The target was tRNA-2-methylthio-N(6)-dimethylallyladenosine synthase from Bacillales.

Target sequence: MKDNVPMDVKKERLARLNALVNEISAKKNLDYQDQIVEVLVEGESKKNPEVLAGRTRTNRLVNFKAPKSLIGKIVFVKVTEAKTWSLTGELVEMAEVKGL

Starting nanobody, numbered sequentially along the chain: QVQLQESGGGLVQSGGSLRLSCAASRNISNFLMMGWYRQAPGNQRELVASIASDGGTNYVDSVKGRFTISRDIAENTVYLQMNSLNPEDTAVYYCKGFLPRGDTVNEYWGKGTQVTVSS

All structures and changes in binding were computed, and none was measured.

Candidate 1 was D54K/F98Q. In the starting binder, D54 in CDR2 lay against target K98, and F98 in CDR3 rested on target F76, V92 and E93. Honestly, the mutant looked like a large step backward in predicted binding. The model could not place it reliably. A lost hydrophobic contact or repulsion between the two lysines could have been responsible.

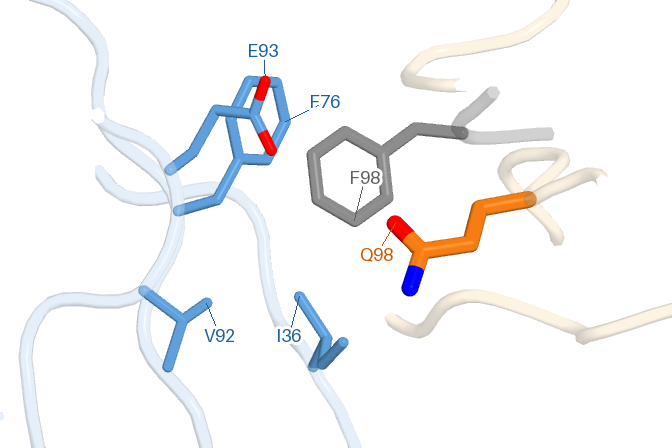
F98Q beside target F76, V92 and E93, with the old side chain gray, the new one orange and target residues blue. Each close-up shows one of several predicted models, with close polar atoms joined by dashes; the text goes by what most predictions agree on, which may be fewer bonds.

Candidate 2, D54Q/D103L, removed two binder acids. D54 touched target K98, while D103 in CDR3 hydrogen-bonded to target Y32 and T58 and formed a salt bridge with target R60. Given these mutations, the model expected essentially unaltered binding, and the starting design remained the current lead. Q54 had no lasting contact, and L103 leaned on target T58. Neither charge seemed essential, perhaps because exposed polar contacts gain little over contact with water.

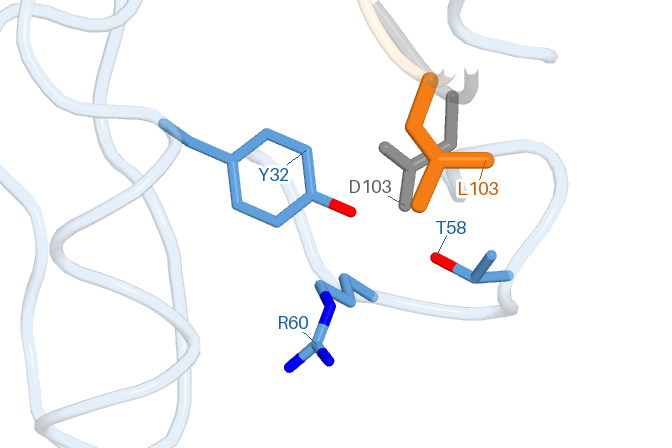
D103L with target Y32, T58 and R60.

Candidate 3 was R101N/V105Y, both in CDR3. R101 had no regular partner, whereas V105 made a backbone-to-backbone hydrogen bond with target I36 and sat against target I36 and F76. The model suggested that the pair left affinity lower than before. Y105 kept those contacts, and binder N101 and T104 gained hydrogen bonds to target Q35, but binder M33 lost target F76 and binder D103 lost target T58. The bulky tyrosine may have nudged the loops out of position.

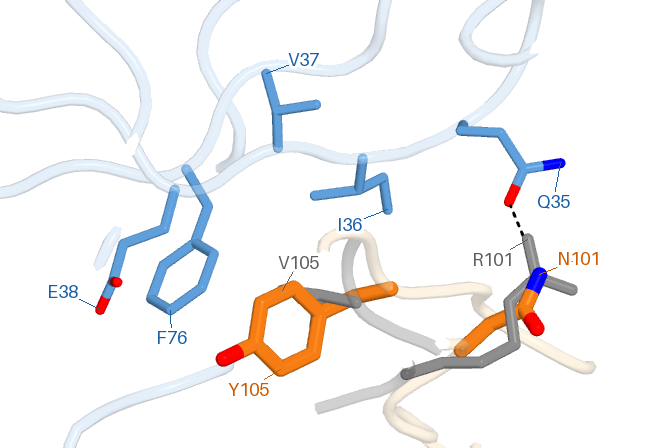
V105Y and R101N with target Q35, I36 and F76.

Candidate 4 was S50Y/D54E/F98I/R101W. S50 in CDR2 grazed target A95, D54 met target K98, F98 covered the patch around target F76, and R101 was unengaged. Probably, by the prediction, this left the binder holding the target far less tightly. No dependable pose emerged, so crowding by the new aromatic rings could not be separated from the loss of F98.

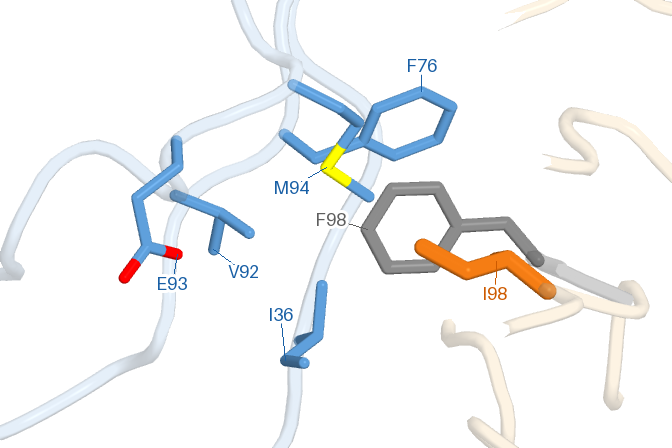
F98I with target F76, V92 and E93.

Candidate 5, D103E/V105E, lengthened the acid facing target Y32, T58 and R60 and replaced the valine on target I36 and F76. Honestly, the modelled mutant looked like a major setback. Its placement was uncertain, but burying a carboxylate against two hydrophobic side chains would plausibly be costly.

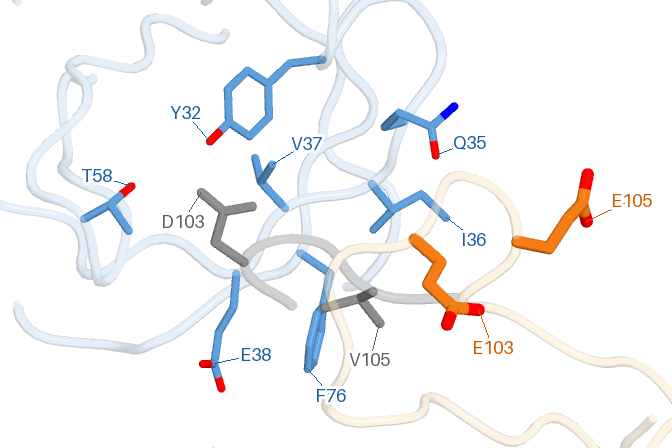
D103E and V105E laid onto the earlier design's pose, near target Y32, I36, T58 and F76.

Candidate 6 was G56R/F98H/V105I/E107I. G56 in CDR2 brushed target K98, while F98, V105 and E107 in CDR3 together covered target I36 and F76. Given this set, the model expected greatly diminished binding. It found no convincing arrangement. A more polar ring and two isoleucines may have fitted that hydrophobic surface poorly, or the arginine may have repelled target K98.

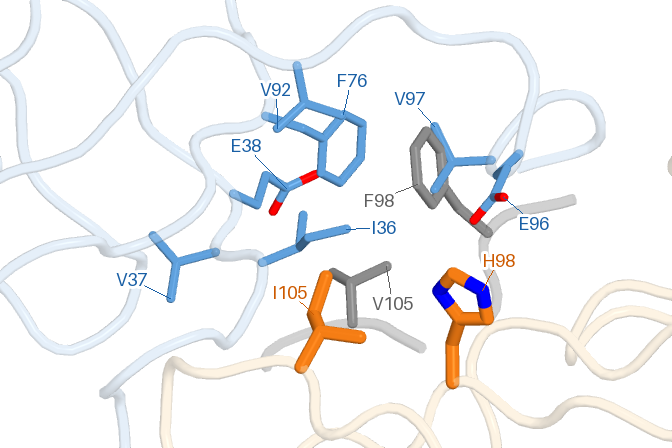
V105I and F98H with target I36, F76 and V92.

Candidate 7, D54S/N58V, altered CDR2, where D54 met target K98 and N58 skimmed target M94, A95 and E96. The model suggested that affinity stayed about where it was, and neither mutation was kept. S54 only grazed target E96 and K98, V58 settled against target E96, and binder D103 lost its hydrogen bond to target T58. Small gains and losses may have cancelled.

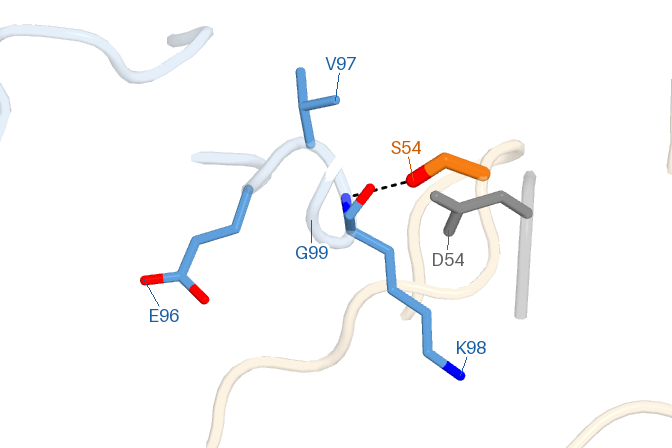
D54S with target E96, V97 and K98.

Candidate 8 was A52W/F98L. A52 in CDR2 just reached target V97, and F98 lay on target F76, V92 and E93. The prediction was that the pair probably left the binder attached less tightly. No pose was trustworthy enough to show why, though tryptophan may have been too large for an alanine's space.

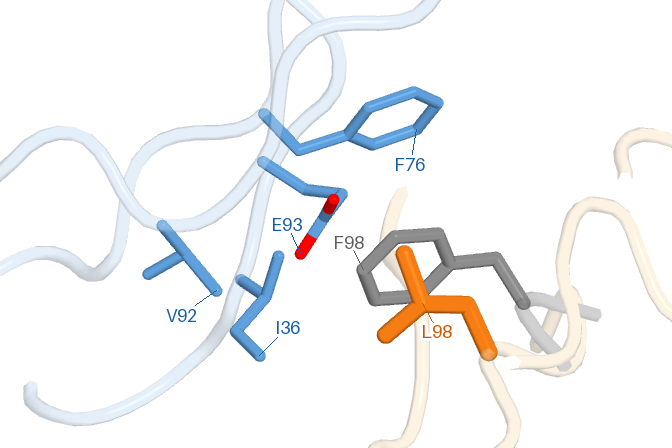
F98L with target F76, V92 and E93.

Candidate 9 was M33T/F98L/D103N/T104I. M33 in CDR1 shared target F76 and E93 with F98, D103 engaged target Y32, T58 and R60, and T104 lay against target Y32 and Q35. Honestly, the mutant looked like an improvement in predicted binding, and it became the current lead. T33 and L98 now both touched target F76 and M94, N103 rested on target Y32 and T58 without the former polar bonds, and I104 kept its predecessor's partners. The smaller side chains at 33 and 98 may have let hydrophobic target M94 take the place of charged E93, although no mutation was isolated. Finding F98L here also pointed to A52W as the likelier problem in candidate 8.

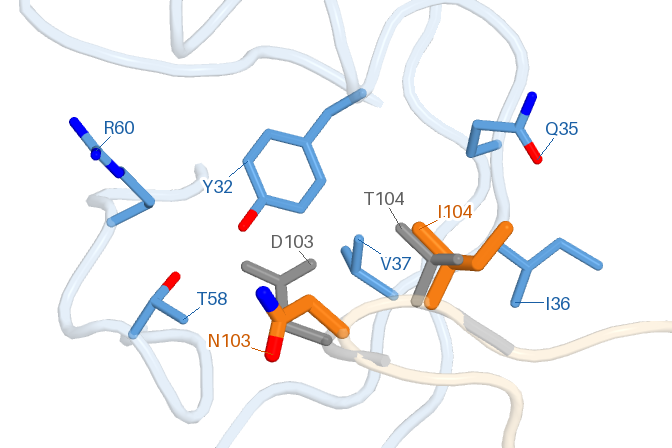
D103N and T104I with target Y32, Q35, T58 and R60.

Candidate 10 was G35D/S50N/N58Y/I104L. In the current lead, G35 in CDR1 brushed target M94, S50 hydrogen-bonded to the backbone of target A95, N58 touched that alanine, and I104 met target Y32 and Q35. Given these mutations, the model expected sharply diminished binding. The complex was poorly defined, but added charge and bulk beside target M94 and A95 offered a plausible cause.

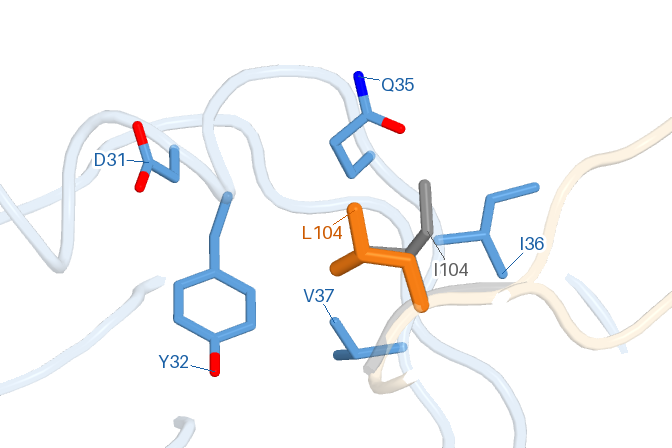
I104L with target Y32, Q35 and I36.

Candidate 11 was L32P/N106P. L32 in CDR1 leaned on target F76, and N106 in CDR3 had no consistent target contact. The model suggested that the prolines left affinity higher than before, and both were carried into the current lead. P32 still touched target F76, while P106 remained unengaged. Binder T33 gained a hydrogen bond to the backbone of target A95 and V105 reached target E38, though N103 lost target T58. Proline restricts the backbone, so one or both may have held the loops in a suitable shape.

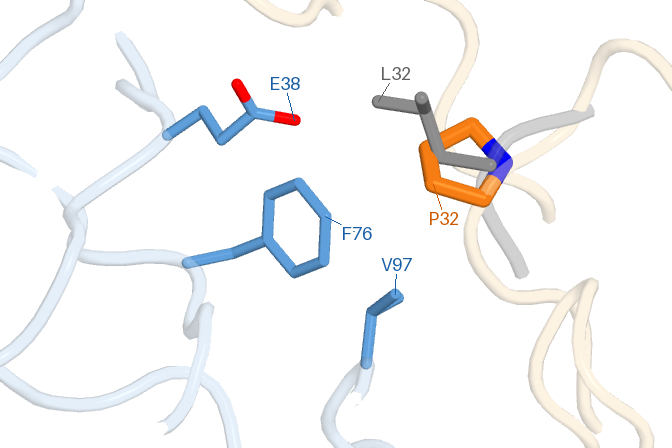
L32P with target E38, F76 and V97.

Candidate 12 was S53T/N103G. S53 in CDR2 lightly touched target V97, and N103 lay against target Y32. Probably, according to the model, this left the binder gripping less tightly. T53 made no persistent contact, and G103 only skimmed target Y32 and V37. Glycine may have both removed useful packing and loosened CDR3.

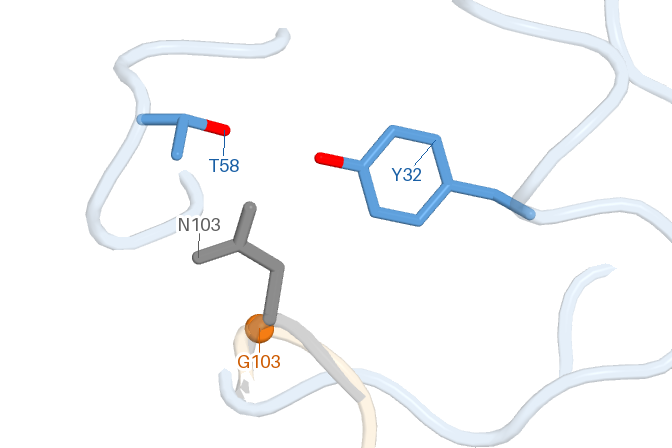
N103G with target Y32 and T58.

Candidate 13 was T33V/G35V/D54V/N58F. T33 touched target F76 and M94 and bonded to the backbone of target A95, while D54 bonded to the backbone of target K98. G35 and N58 bordered target M94 and A95, respectively. Honestly, the mutant looked like a long step backward in the computation. It had no reliable pose. Valine resembles threonine in shape but lacks its hydroxyl, so lost hydrogen bonds at 33 and 54 may have compounded crowding nearby.

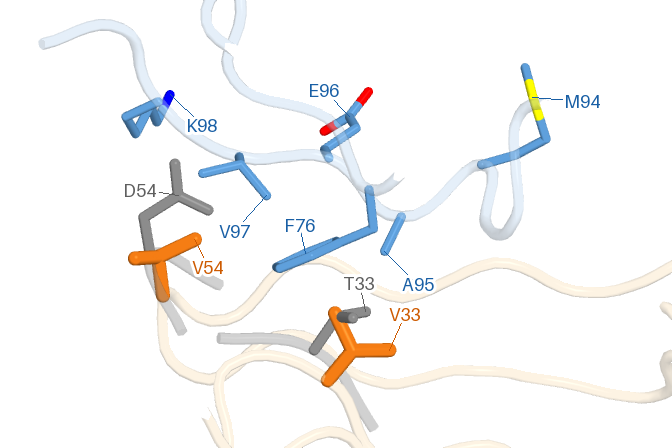
T33V and D54V with target F76, M94, A95 and K98.

Candidate 14, N103G/E107P, changed the binder residues resting on target Y32 and I36, respectively. Given the pair, the model expected severely diminished binding. It did not settle on a pose. The drop exceeded that of candidate 12, which shared N103G, suggesting that P107 distorted the backbone near the bond between binder V105 and target I36.

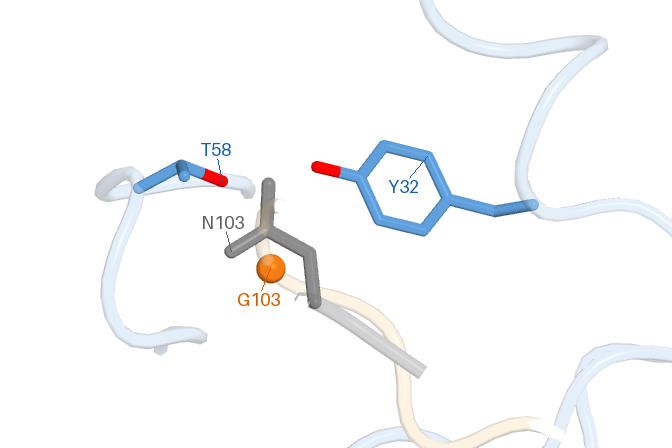
N103G beside target Y32 and T58.

Candidate 15 was P32V/T33I/S50K/L98I. P32, T33 and L98 gathered around target F76, T33, S50 and L98 touched target M94, and T33 and S50 bonded to the backbone of target A95. The model suggested that affinity ended far lower than before. No credible complex was available, but removing both hydroxyls and introducing a long, charged lysine probably disturbed this cluster.

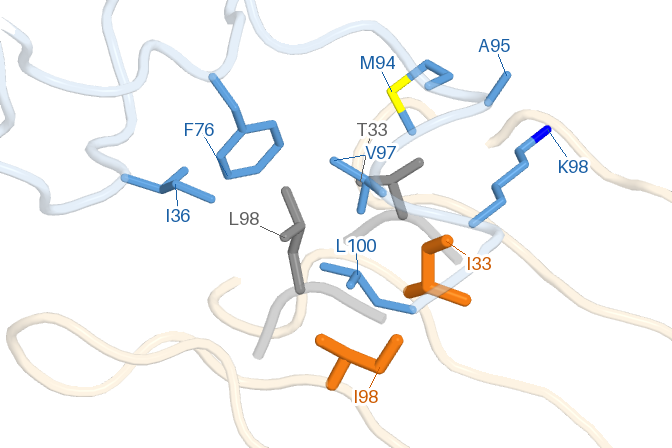
T33I and L98I with target F76, M94 and A95.

Candidate 16 was T33W/A52L/I104Q/E107Y. T33 sat among target F76, M94 and A95, A52 met target A95, I104 met target Y32 and Q35, and E107 met target I36. Probably, as modelled, these mutations left the binder far more weakly bound. The new contacts could not be assigned, although tryptophan and leucine may have overfilled the space beside target A95.

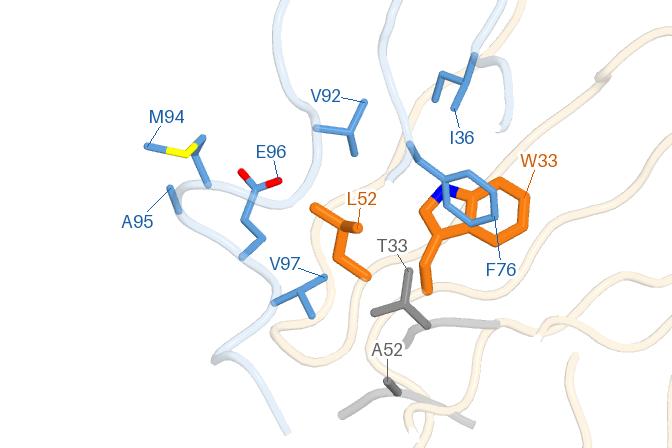
T33W and A52L with target F76, M94 and A95.

Candidate 17, P32L/T33Q, restored the original leucine beside target F76 and replaced the threonine contacting target F76, M94 and A95. Honestly, the mutant looked like a steep decline in predicted affinity. Its position on the target was unresolved. Since L32 had been tolerated in candidate 9, the longer glutamine seemed the stronger suspect.

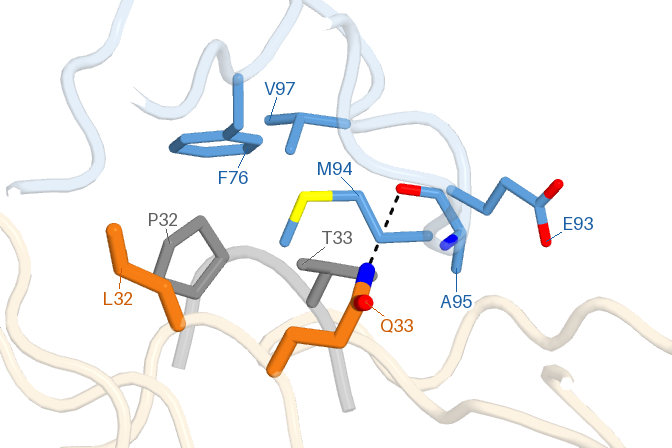
T33Q and P32L with target F76, M94 and A95.

Candidate 18 was S50N/I104Q. S50 touched target M94 and bonded to the backbone of target A95, and I104 rested on target Y32 and Q35. Given the two amides, the model expected much weaker binding. It offered no firm pose. Asparagine may have been too long to reproduce serine's bond, or glutamine too polar for the target's tyrosine ring.

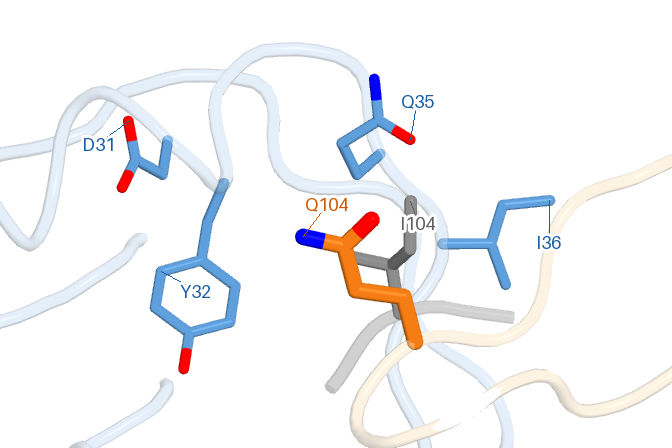
I104Q with target Y32 and Q35.

Candidate 19 was T33M/G56S. T33, returned here to the original methionine, had contacted target F76, M94 and A95, while G56 grazed target A95. The model suggested that this left affinity far lower than before. M33 lay on target E93 instead, and S56 only brushed target E96 and K98. Binder Y37 and S50 lost target M94, and S50 also lost its bond to target A95. Methionine may have displaced this target loop, although a contribution from G56S could not be excluded.

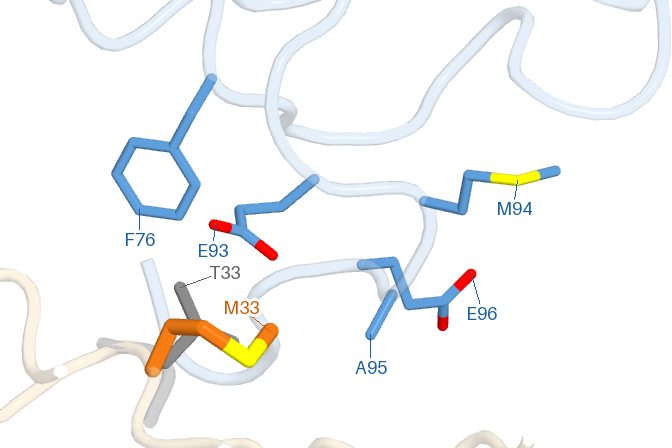
T33M with target F76, E93, M94 and A95.

The best design overall was candidate 11, carrying L32P/M33T/F98L/D103N/T104I/N106P. Its predicted binding was far better than that of the starting nanobody, with moderate confidence in the modelled interface.

Final sequence: QVQLQESGGGLVQSGGSLRLSCAASRNISNFPTMGWYRQAPGNQRELVASIASDGGTNYVDSVKGRFTISRDIAENTVYLQMNSLNPEDTAVYYCKGLLPRGNIVPEYWGKGTQVTVSS

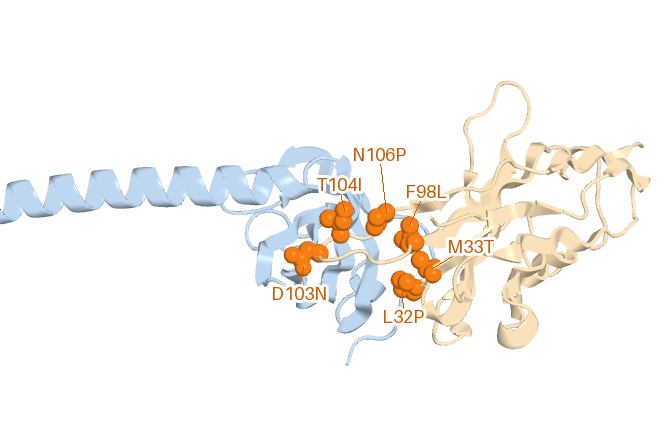
The whole final complex, with the target pale blue, the binder pale orange and side chains that differ from the start as orange spheres.

The predictions favored a binder that covered target I36, F76 and M94 with compact, mostly hydrophobic side chains and hydrogen-bonded to the backbone nearby. On the binder, that meant threonine at 33 and serine at 50 for target M94 and A95, leucine at 98 on target F76 and M94, and valine at 105 paired with target I36. Asparagine at 103 and isoleucine at 104 covered target Y32, while prolines at 32 and 106 were favored as a pair. Negative charge at 54 and 103 appeared dispensable in the starting design. Because mutations always came in groups, the things to avoid remained inferences: long or bulky residues at 33, 35, 50 and 52, polar ones at 98 and glutamine at 104, charge or a large ring at 105, glycine at 103 and proline at 107.